The surface that this nanobody covered on its target, a putative addiction module antidote protein from Gammaproteobacteria, was mostly helical. It mixed acidic side chains with aromatic and aliphatic ones.

Target sequence: MARNVRATHNEHLRDPEIAAEYLSEALQDGEAAVILMALRNIAEAQEDGISGLAQRSELGRESMYKMLSAAGNPKLSSFTKVIRGLGLKLKVESDFEHRPAI

Starting nanobody: EVQLLESGGGEVQPGGSLRLSCAASGFTISDYIMSWYRQAPGKQREWVSTIFRMGYTFYAESVKGRFTISRDNAKNTLYLQMSSLRAEDTAVYYCAKHLRGPGDTSRGSGSPYYWGQGTLVTVKP

Predicted structure:
Amino acid sequence: MARNVRATHNEHLRDPEIAAEYLSEALQDGEAAVILMALRNIAEAQEDGISGLAQRSELGRESMYKMLSAAGNPKLSSFTKVIRGLGLKLKVESDFEHRPAI
Amino acid sequence: EVQLLESGGGEVQPGGSLRLSCAASGFTISDYIMSWYRQAPGKQREWVSTIFRMGYTFYAESVKGRFTISRDNAKNTLYLQMSSLRAEDTAVYYCAKHLRGPGDTSRGSGSPYYWGQGTLVTVKP
Repeated sequence: MARNVRATHNEHLRDPEIAAEYLSEALQDGEAAVILMALRNIAEAQEDGISGLAQRSELGRESMYKMLSAAGNPKLSSFTKVIRGLGLKLKVESDFEHRPAI
Repeated sequence: EVQLLESGGGEVQPGGSLRLSCAASGFTISDYIMSWYRQAPGKQREWVSTIFRMGYTFYAESVKGRFTISRDNAKNTLYLQMSSLRAEDTAVYYCAKHLRGPGDTSRGSGSPYYWGQGTLVTVKP
């Protein structure tokens, strides 16, 4: 079965459906470096680049680059601003089977 | 039962190459996020590389351009191709599986990763 080469290109991350799946997978991984790299890859795929995303997210350009670095540790407010600037929404789901109480 | 068996470690000269393998059983590797970590003596375990279920790959800056993560789904095996090895790459290398993914209801809480026993890579000075 032939591999879809376009599914491995960062340009696909411009599609918000693909970006949401990709970032969701990074968040499931849980490693901070992976999350920040994934977010950086999405940001770099934006038509207006990281600078444009910084503007839409109401963050400074250098602050955005620092936050998205491998050693970055963004405030929760900064993270949510970037998510909003990307046109994405965070959703939390249960991780285990429901256990009846009582 | 989940098992991860790393192999391919050994001694190499600086600039040399090695391919590490992680044979997985008890689950299908393409259904999970898979990673390599390493631990040098007296240091904390550090992240090396990750491959997503979607196939995207990620690398720590210290190994980017020198290491390549891949998988062979037919063999249910994860690989780490290492090249241009340096003394600072000396460590025990661990294959890691994310505890949560499609169909993994038996391991719902705790650590985000299940670990193998590791394989030692020694780069001679």

Nothing was measured in a laboratory: every structure and outcome came from computational prediction. Residues are numbered sequentially along each chain, not by an antibody scheme. Each variant was built on and compared with the template, the best design up to that point.

The interaction made by the G108L and Y113K variant lost much of its predicted strength against the starting template. Binder Tyr113 in CDR3 had hydrogen-bonded to target Asp29, while Gly108 had no steady partner. The variant could not be placed reliably. Replacing a glycine can restrict a loop's shape, but neither swap could be singled out.

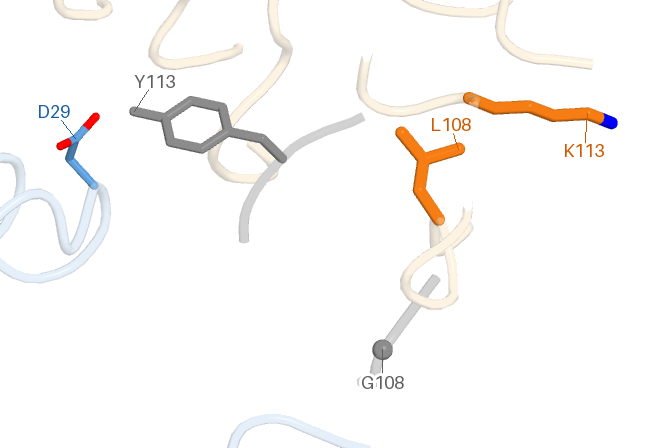
Y113K and G108L on the earlier pose near target Asp29, with old side chains gray, new ones orange and target residues blue. The close-ups each come from a single predicted structure, whose polar contacts are dashed; a bond that most other predictions lack is treated as absent in the text.

Under F52L and H98F, the modelled interface became neither clearly stronger nor weaker, and the template stayed. In the binder's CDR2, Leu52 kept the old ring's contacts with target Tyr22 and Glu25 but not Ala26 and Val34. In CDR3, Phe98 lay against target Gln28 and Asp29, without histidine's hydrogen bond to the Gln28 backbone. The lost contacts were apparently dispensable or offset.

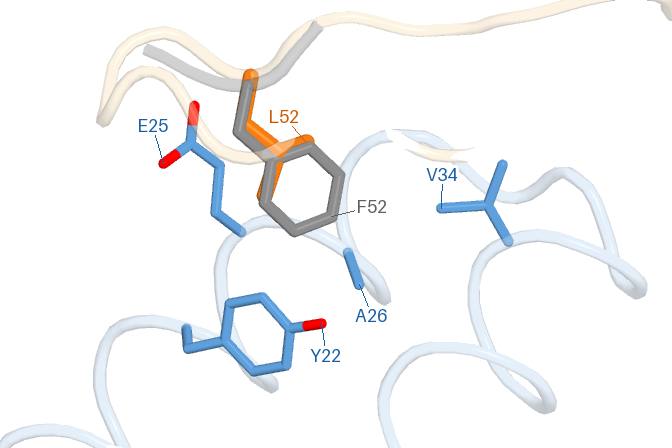
F52L beside target Tyr22, Glu25, Ala26 and Val34.

With R53T and F58I, the binder was expected to bind less avidly. Its Arg53 had formed a salt bridge with target Glu25 and a hydrogen bond with Gln28, while its Phe58 had rested on target Tyr22, Val34, Met37 and Ala38. No dependable pose emerged; losing the charge pair, the broad ring or both could have been responsible.

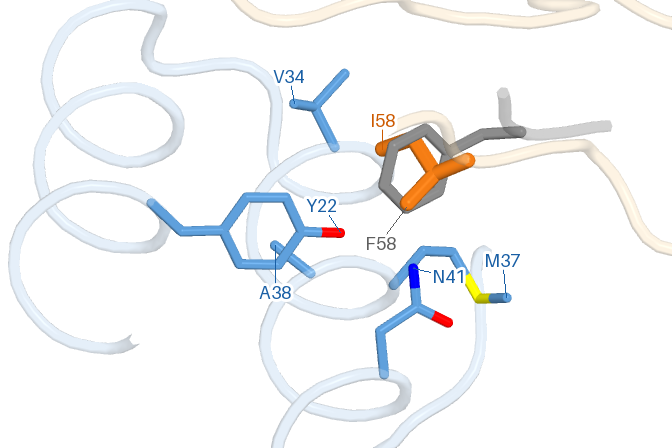
F58I among target Tyr22, Val34, Met37, Ala38 and Asn41.

The computed binding outcome for F52R and M54R was a large loss against the template. Binder Phe52 and Met54 had both leaned on target Tyr22, and the variant's position was uncertain. Although target Glu21 and Glu25 offered opposite charges nearby, two arginines probably made poor substitutes for that nonpolar packing.

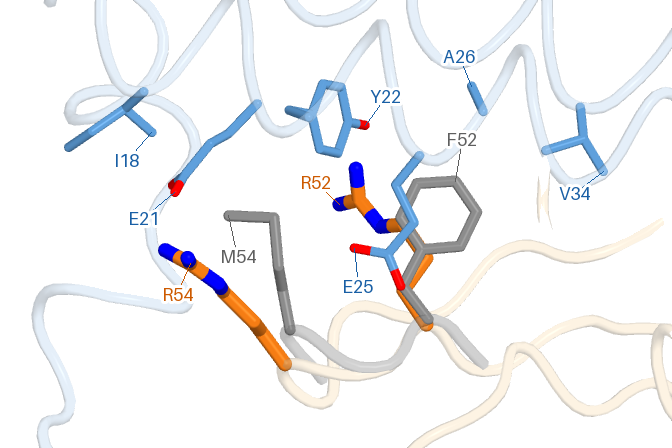
F52R and M54R on the earlier pose, near target Glu21, Tyr22, Glu25 and Val34.

Had I33V and F58Y been adopted, the target would have been held far more weakly, by prediction. Binder Ile33 in CDR1 had lain along target Glu25, Gln28 and Asp29, and valine offered one carbon less. Tyrosine added a hydroxyl to the ring that had faced target Val34, Met37 and Ala38. Burying it might have been costly, though no trustworthy pose showed this.

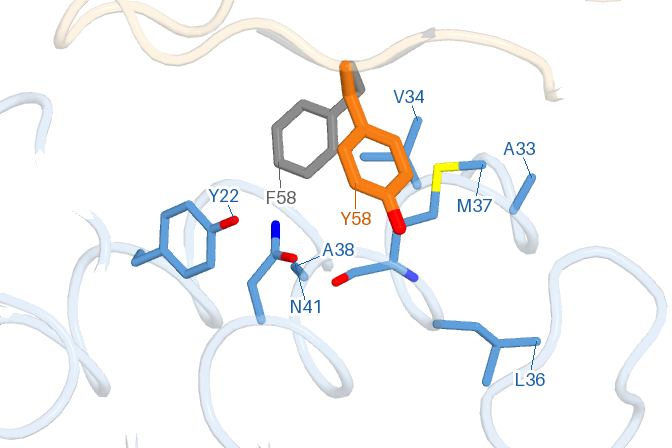
F58Y on the earlier pose, near target Tyr22, Val34, Met37 and Ala38.

The predicted effect of Y59V and H98T on binding was favorable, and this variant became the template. Binder position 59 only grazed target Met37 before and after. Binder Thr98 gave up the hydrogen bond to the target's Gln28 backbone and merely brushed Asp29. These contacts did not explain the gain.

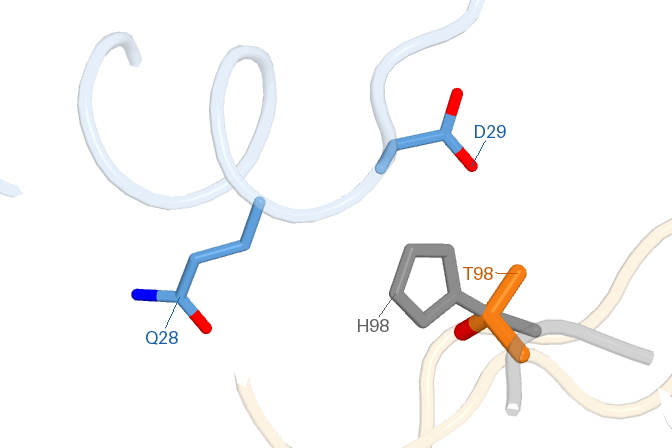
H98T beside target Gln28 and Asp29.

The Y56M and P102L variant fell far below the new template in predicted strength. Binder Tyr56 had sat against target Leu13 and Tyr22, whereas Pro102 had made no lasting contact. No reliable complex resulted. Trading a flat ring for a flexible chain may have cost packing, and removing proline may have loosened CDR3.

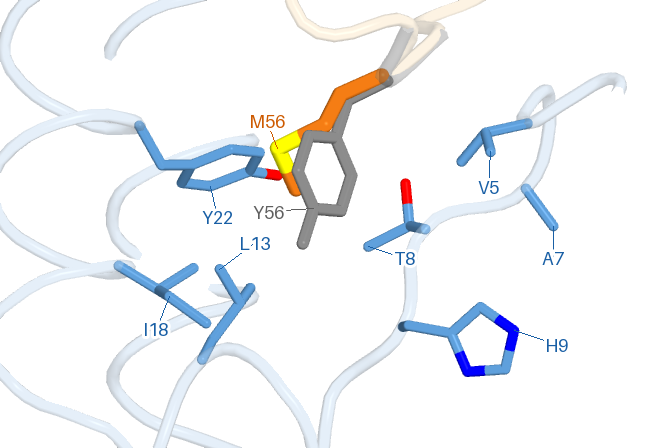
Y56M on the earlier pose, near target Thr8, Leu13 and Tyr22.

Under F52Y and F58Y, the computed interface became much weaker. The binder settled in a different pose: its Tyr52 hydrogen-bonded to target His12 and met Ile18 and Glu21, while its Tyr58 met target His12 and Ile18. Both rings had left target Tyr22 and Val34, suggesting that this nonpolar patch accommodated at least one of the hydroxyls poorly.

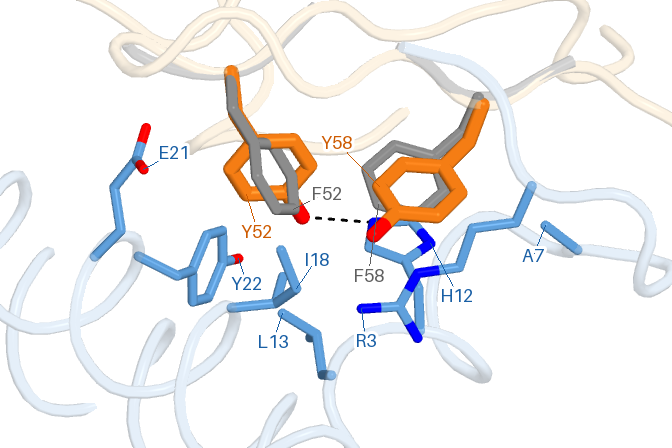
F52Y and F58Y near target His12, Ile18 and Glu21, with the old binder laid onto the new pose.

With M54R and G103Y, the binder was predicted to bind far less avidly. Its Met54 had contacted target Glu21 and Tyr22, and its Gly103 had lacked a regular partner. Once again, a variant carrying Arg54 could not be positioned with confidence. That cast suspicion on the arginine, though a bulky ring in CDR3 could also have contributed.

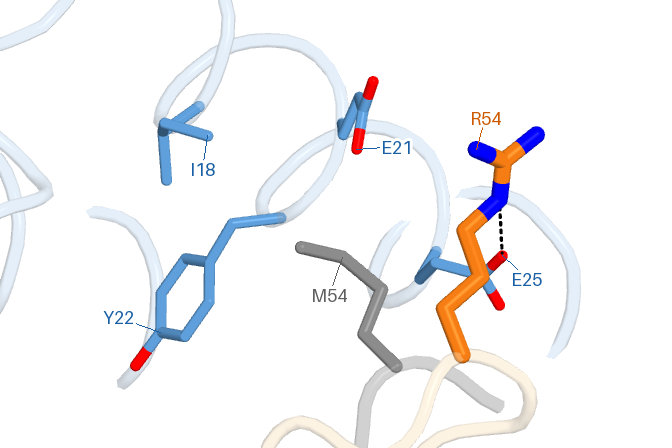
M54R beside target Ile18, Glu21, Tyr22 and Glu25.

For I33K and T50R, the modelled binding outcome was a heavy loss. Binder Ile33 had fitted against target Glu25, Gln28 and Asp29, while Thr50 had scarcely reached target Asp29 and Val34. The variant found no convincing pose. Perhaps there was too little room for long, positive side chains, however acidic their neighbors.

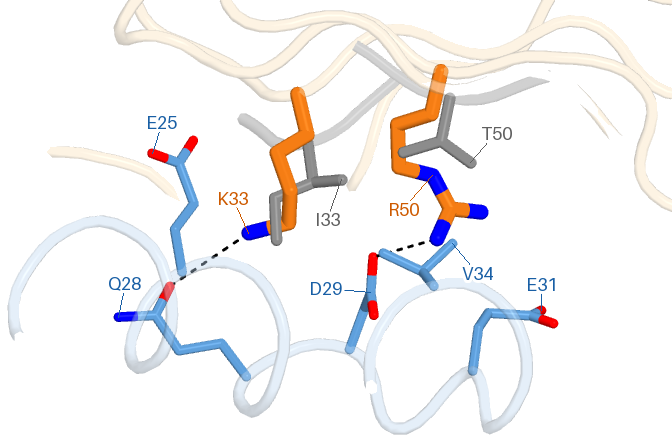
I33K and T50R near target Glu25, Gln28, Asp29, Glu31 and Val34.

With F52L and Y56F adopted, the target was expected to be held more tightly, and both swaps entered the template. Binder Leu52 again touched only target Tyr22 and Glu25. Binder Phe56 kept target Leu13 and Tyr22 and added Thr8, while binder Met54 gained packing against target Glu25. Shedding the hydroxyl may have let the ring sit better, but Y56F was never tested alone.

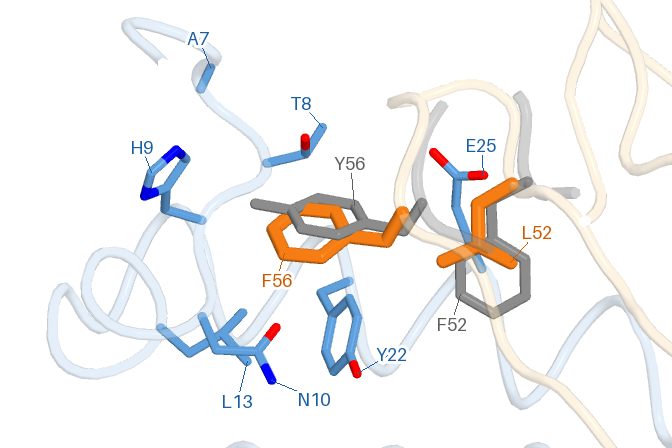
Y56F and F52L near target Thr8, Leu13, Tyr22 and Glu25.

The computed effect of M54N and F58W on binding was strongly unfavorable. Binder Met54 had spanned target Glu21, Tyr22 and Glu25, a long reach for short, polar asparagine. Tryptophan may also have been too large for the place binder Phe58 had filled beside target Val34 and Ala38. Without a credible pose, both explanations remained inferences.

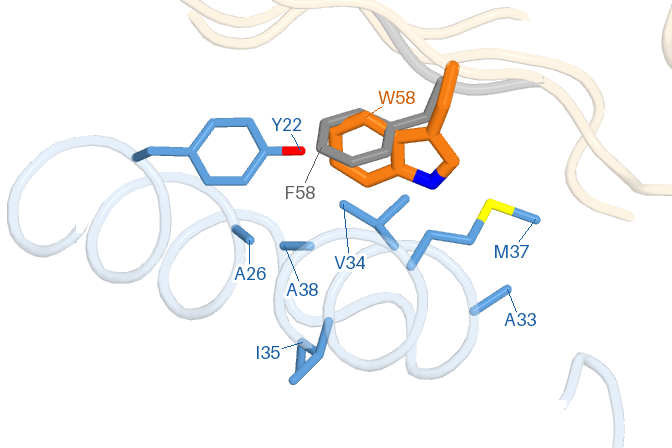
F58W on the earlier pose, near target Tyr22, Val34, Met37 and Ala38.

The interaction made by the M54I and T105S variant lost predicted strength against the template. Binder Ile54 still met target Glu21, Tyr22 and Glu25 but lacked the backbone hydrogen bond to Glu25; position 105 stayed unengaged. Binder Ile33, Phe56 and Arg100 also lost packing with target Gln28, Thr8 and Asp95, respectively. Isoleucine's branch near the backbone may have nudged the binder out of its fit.

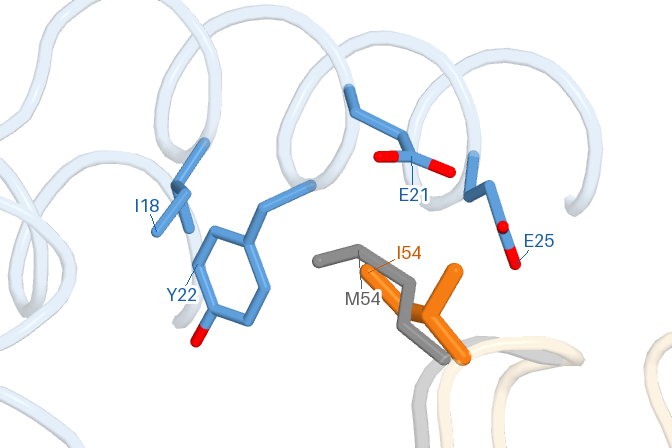
M54I beside target Ile18, Glu21, Tyr22 and Glu25.

Under M54L and T105S, the modelled interface became weaker. Binder Leu54 retained target Glu21 and Tyr22 but lost both packing and the backbone hydrogen bond with Glu25, while binder Ser105 just skimmed target Glu97. Unbranched methionine seemed to fit better than either branched replacement, although both variants also carried T105S.

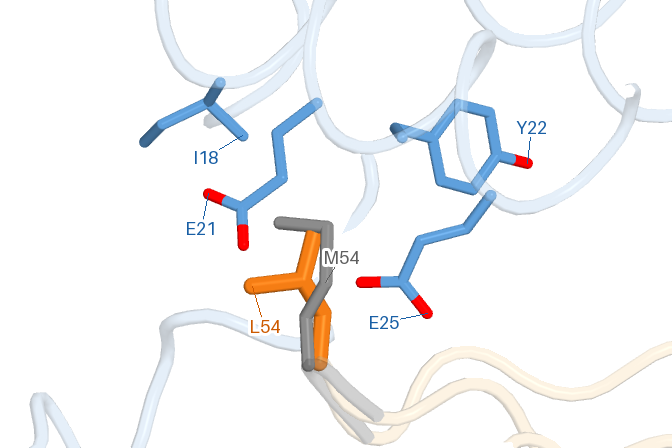
M54L beside target Ile18, Glu21, Tyr22 and Glu25.

With L52K and M54T, the binder was expected to bind much less avidly. Its Leu52 and Met54 had together covered target Tyr22 and Glu25, and no well-defined arrangement replaced theirs. A charged chain and a short polar one probably left too little nonpolar surface against the target's ring.

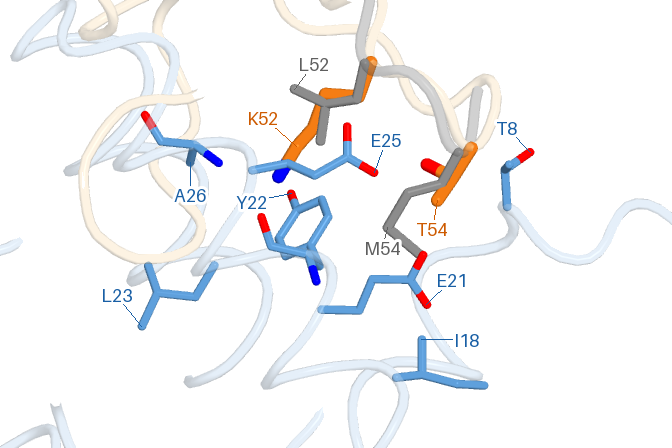
M54T and L52K on the earlier pose, near target Glu21, Tyr22 and Glu25.

The predicted binding outcome for Y32E and Y113K was a gain over the template, and both swaps were kept. Binder position 32 had no steady contact either way. Binder Lys113 preserved tyrosine's hydrogen bond to the target's Asp29 backbone and added a salt bridge to its side chain. Elsewhere, binder Tyr37 gained packing and Ser109 a hydrogen bond with target Glu31, and binder Phe56 reached target His9, while binder Arg100 lost its salt bridge to target Asp95. The new charge pair plausibly helped, though it was not isolated. Y113K had earlier accompanied a large predicted loss, which now pointed toward G108L or the different template.

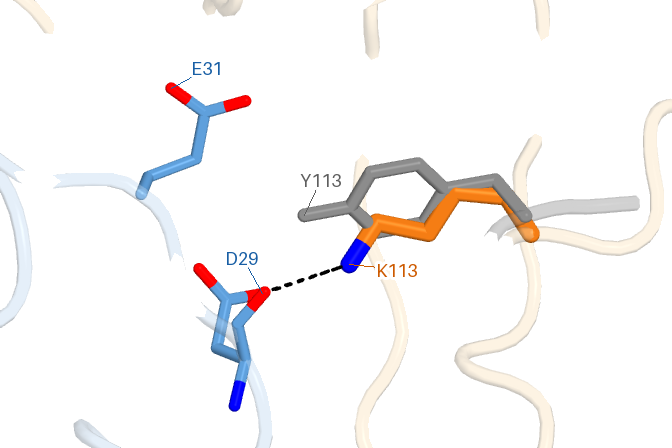
Y113K beside target Asp29 and Glu31.

This variant was the best overall, with a confidently modelled interface and far better predicted binding than the start. It carried Y32E, F52L, Y56F, Y59V, H98T and Y113K.

Final nanobody: EVQLLESGGGEVQPGGSLRLSCAASGFTISDEIMSWYRQAPGKQREWVSTILRMGFTFVAESVKGRFTISRDNAKNTLYLQMSSLRAEDTAVYYCAKTLRGPGDTSRGSGSPKYWGQGTLVTVKP

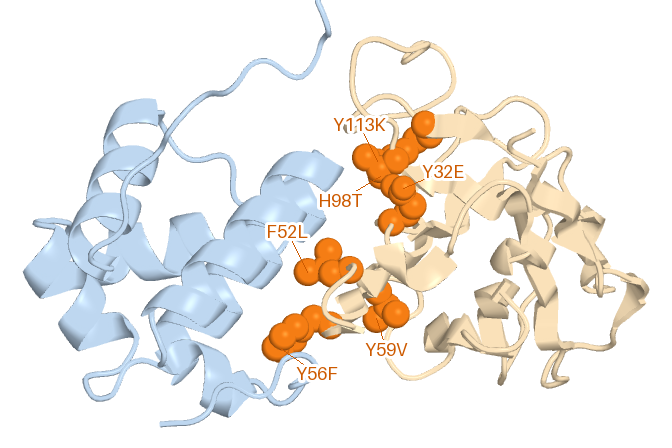
The final complex, with the target pale blue, the binder pale orange and side chains that differ from the start as orange spheres.

The predictions favored a nonpolar CDR2 gathered around target Tyr22. On the binder, that meant leucine or phenylalanine at 52, methionine at 54, and phenylalanine at 56 and 58. Binder Phe58 and framework Trp47 shared the patch at target Val34 and Met37.

Around this center, they favored well-placed partners for the target's acids: binder Arg53 for Glu25, Lys113 for Asp29, and Tyr37 and Ser109 for Glu31. Binder Ile33 lay along target Glu25, Gln28 and Asp29, while a small threonine sufficed at binder position 98.

The changes to avoid, all judged from paired swaps, were positive charges at binder positions 33, 50, 52 and 54, branched or short polar residues at 54, loss of the ring at 56, and a smaller, larger or hydroxyl-bearing side chain at 58. Acidic as this surface was, the predictions favored positive charge where it reached a carboxylate and left the nonpolar packing intact.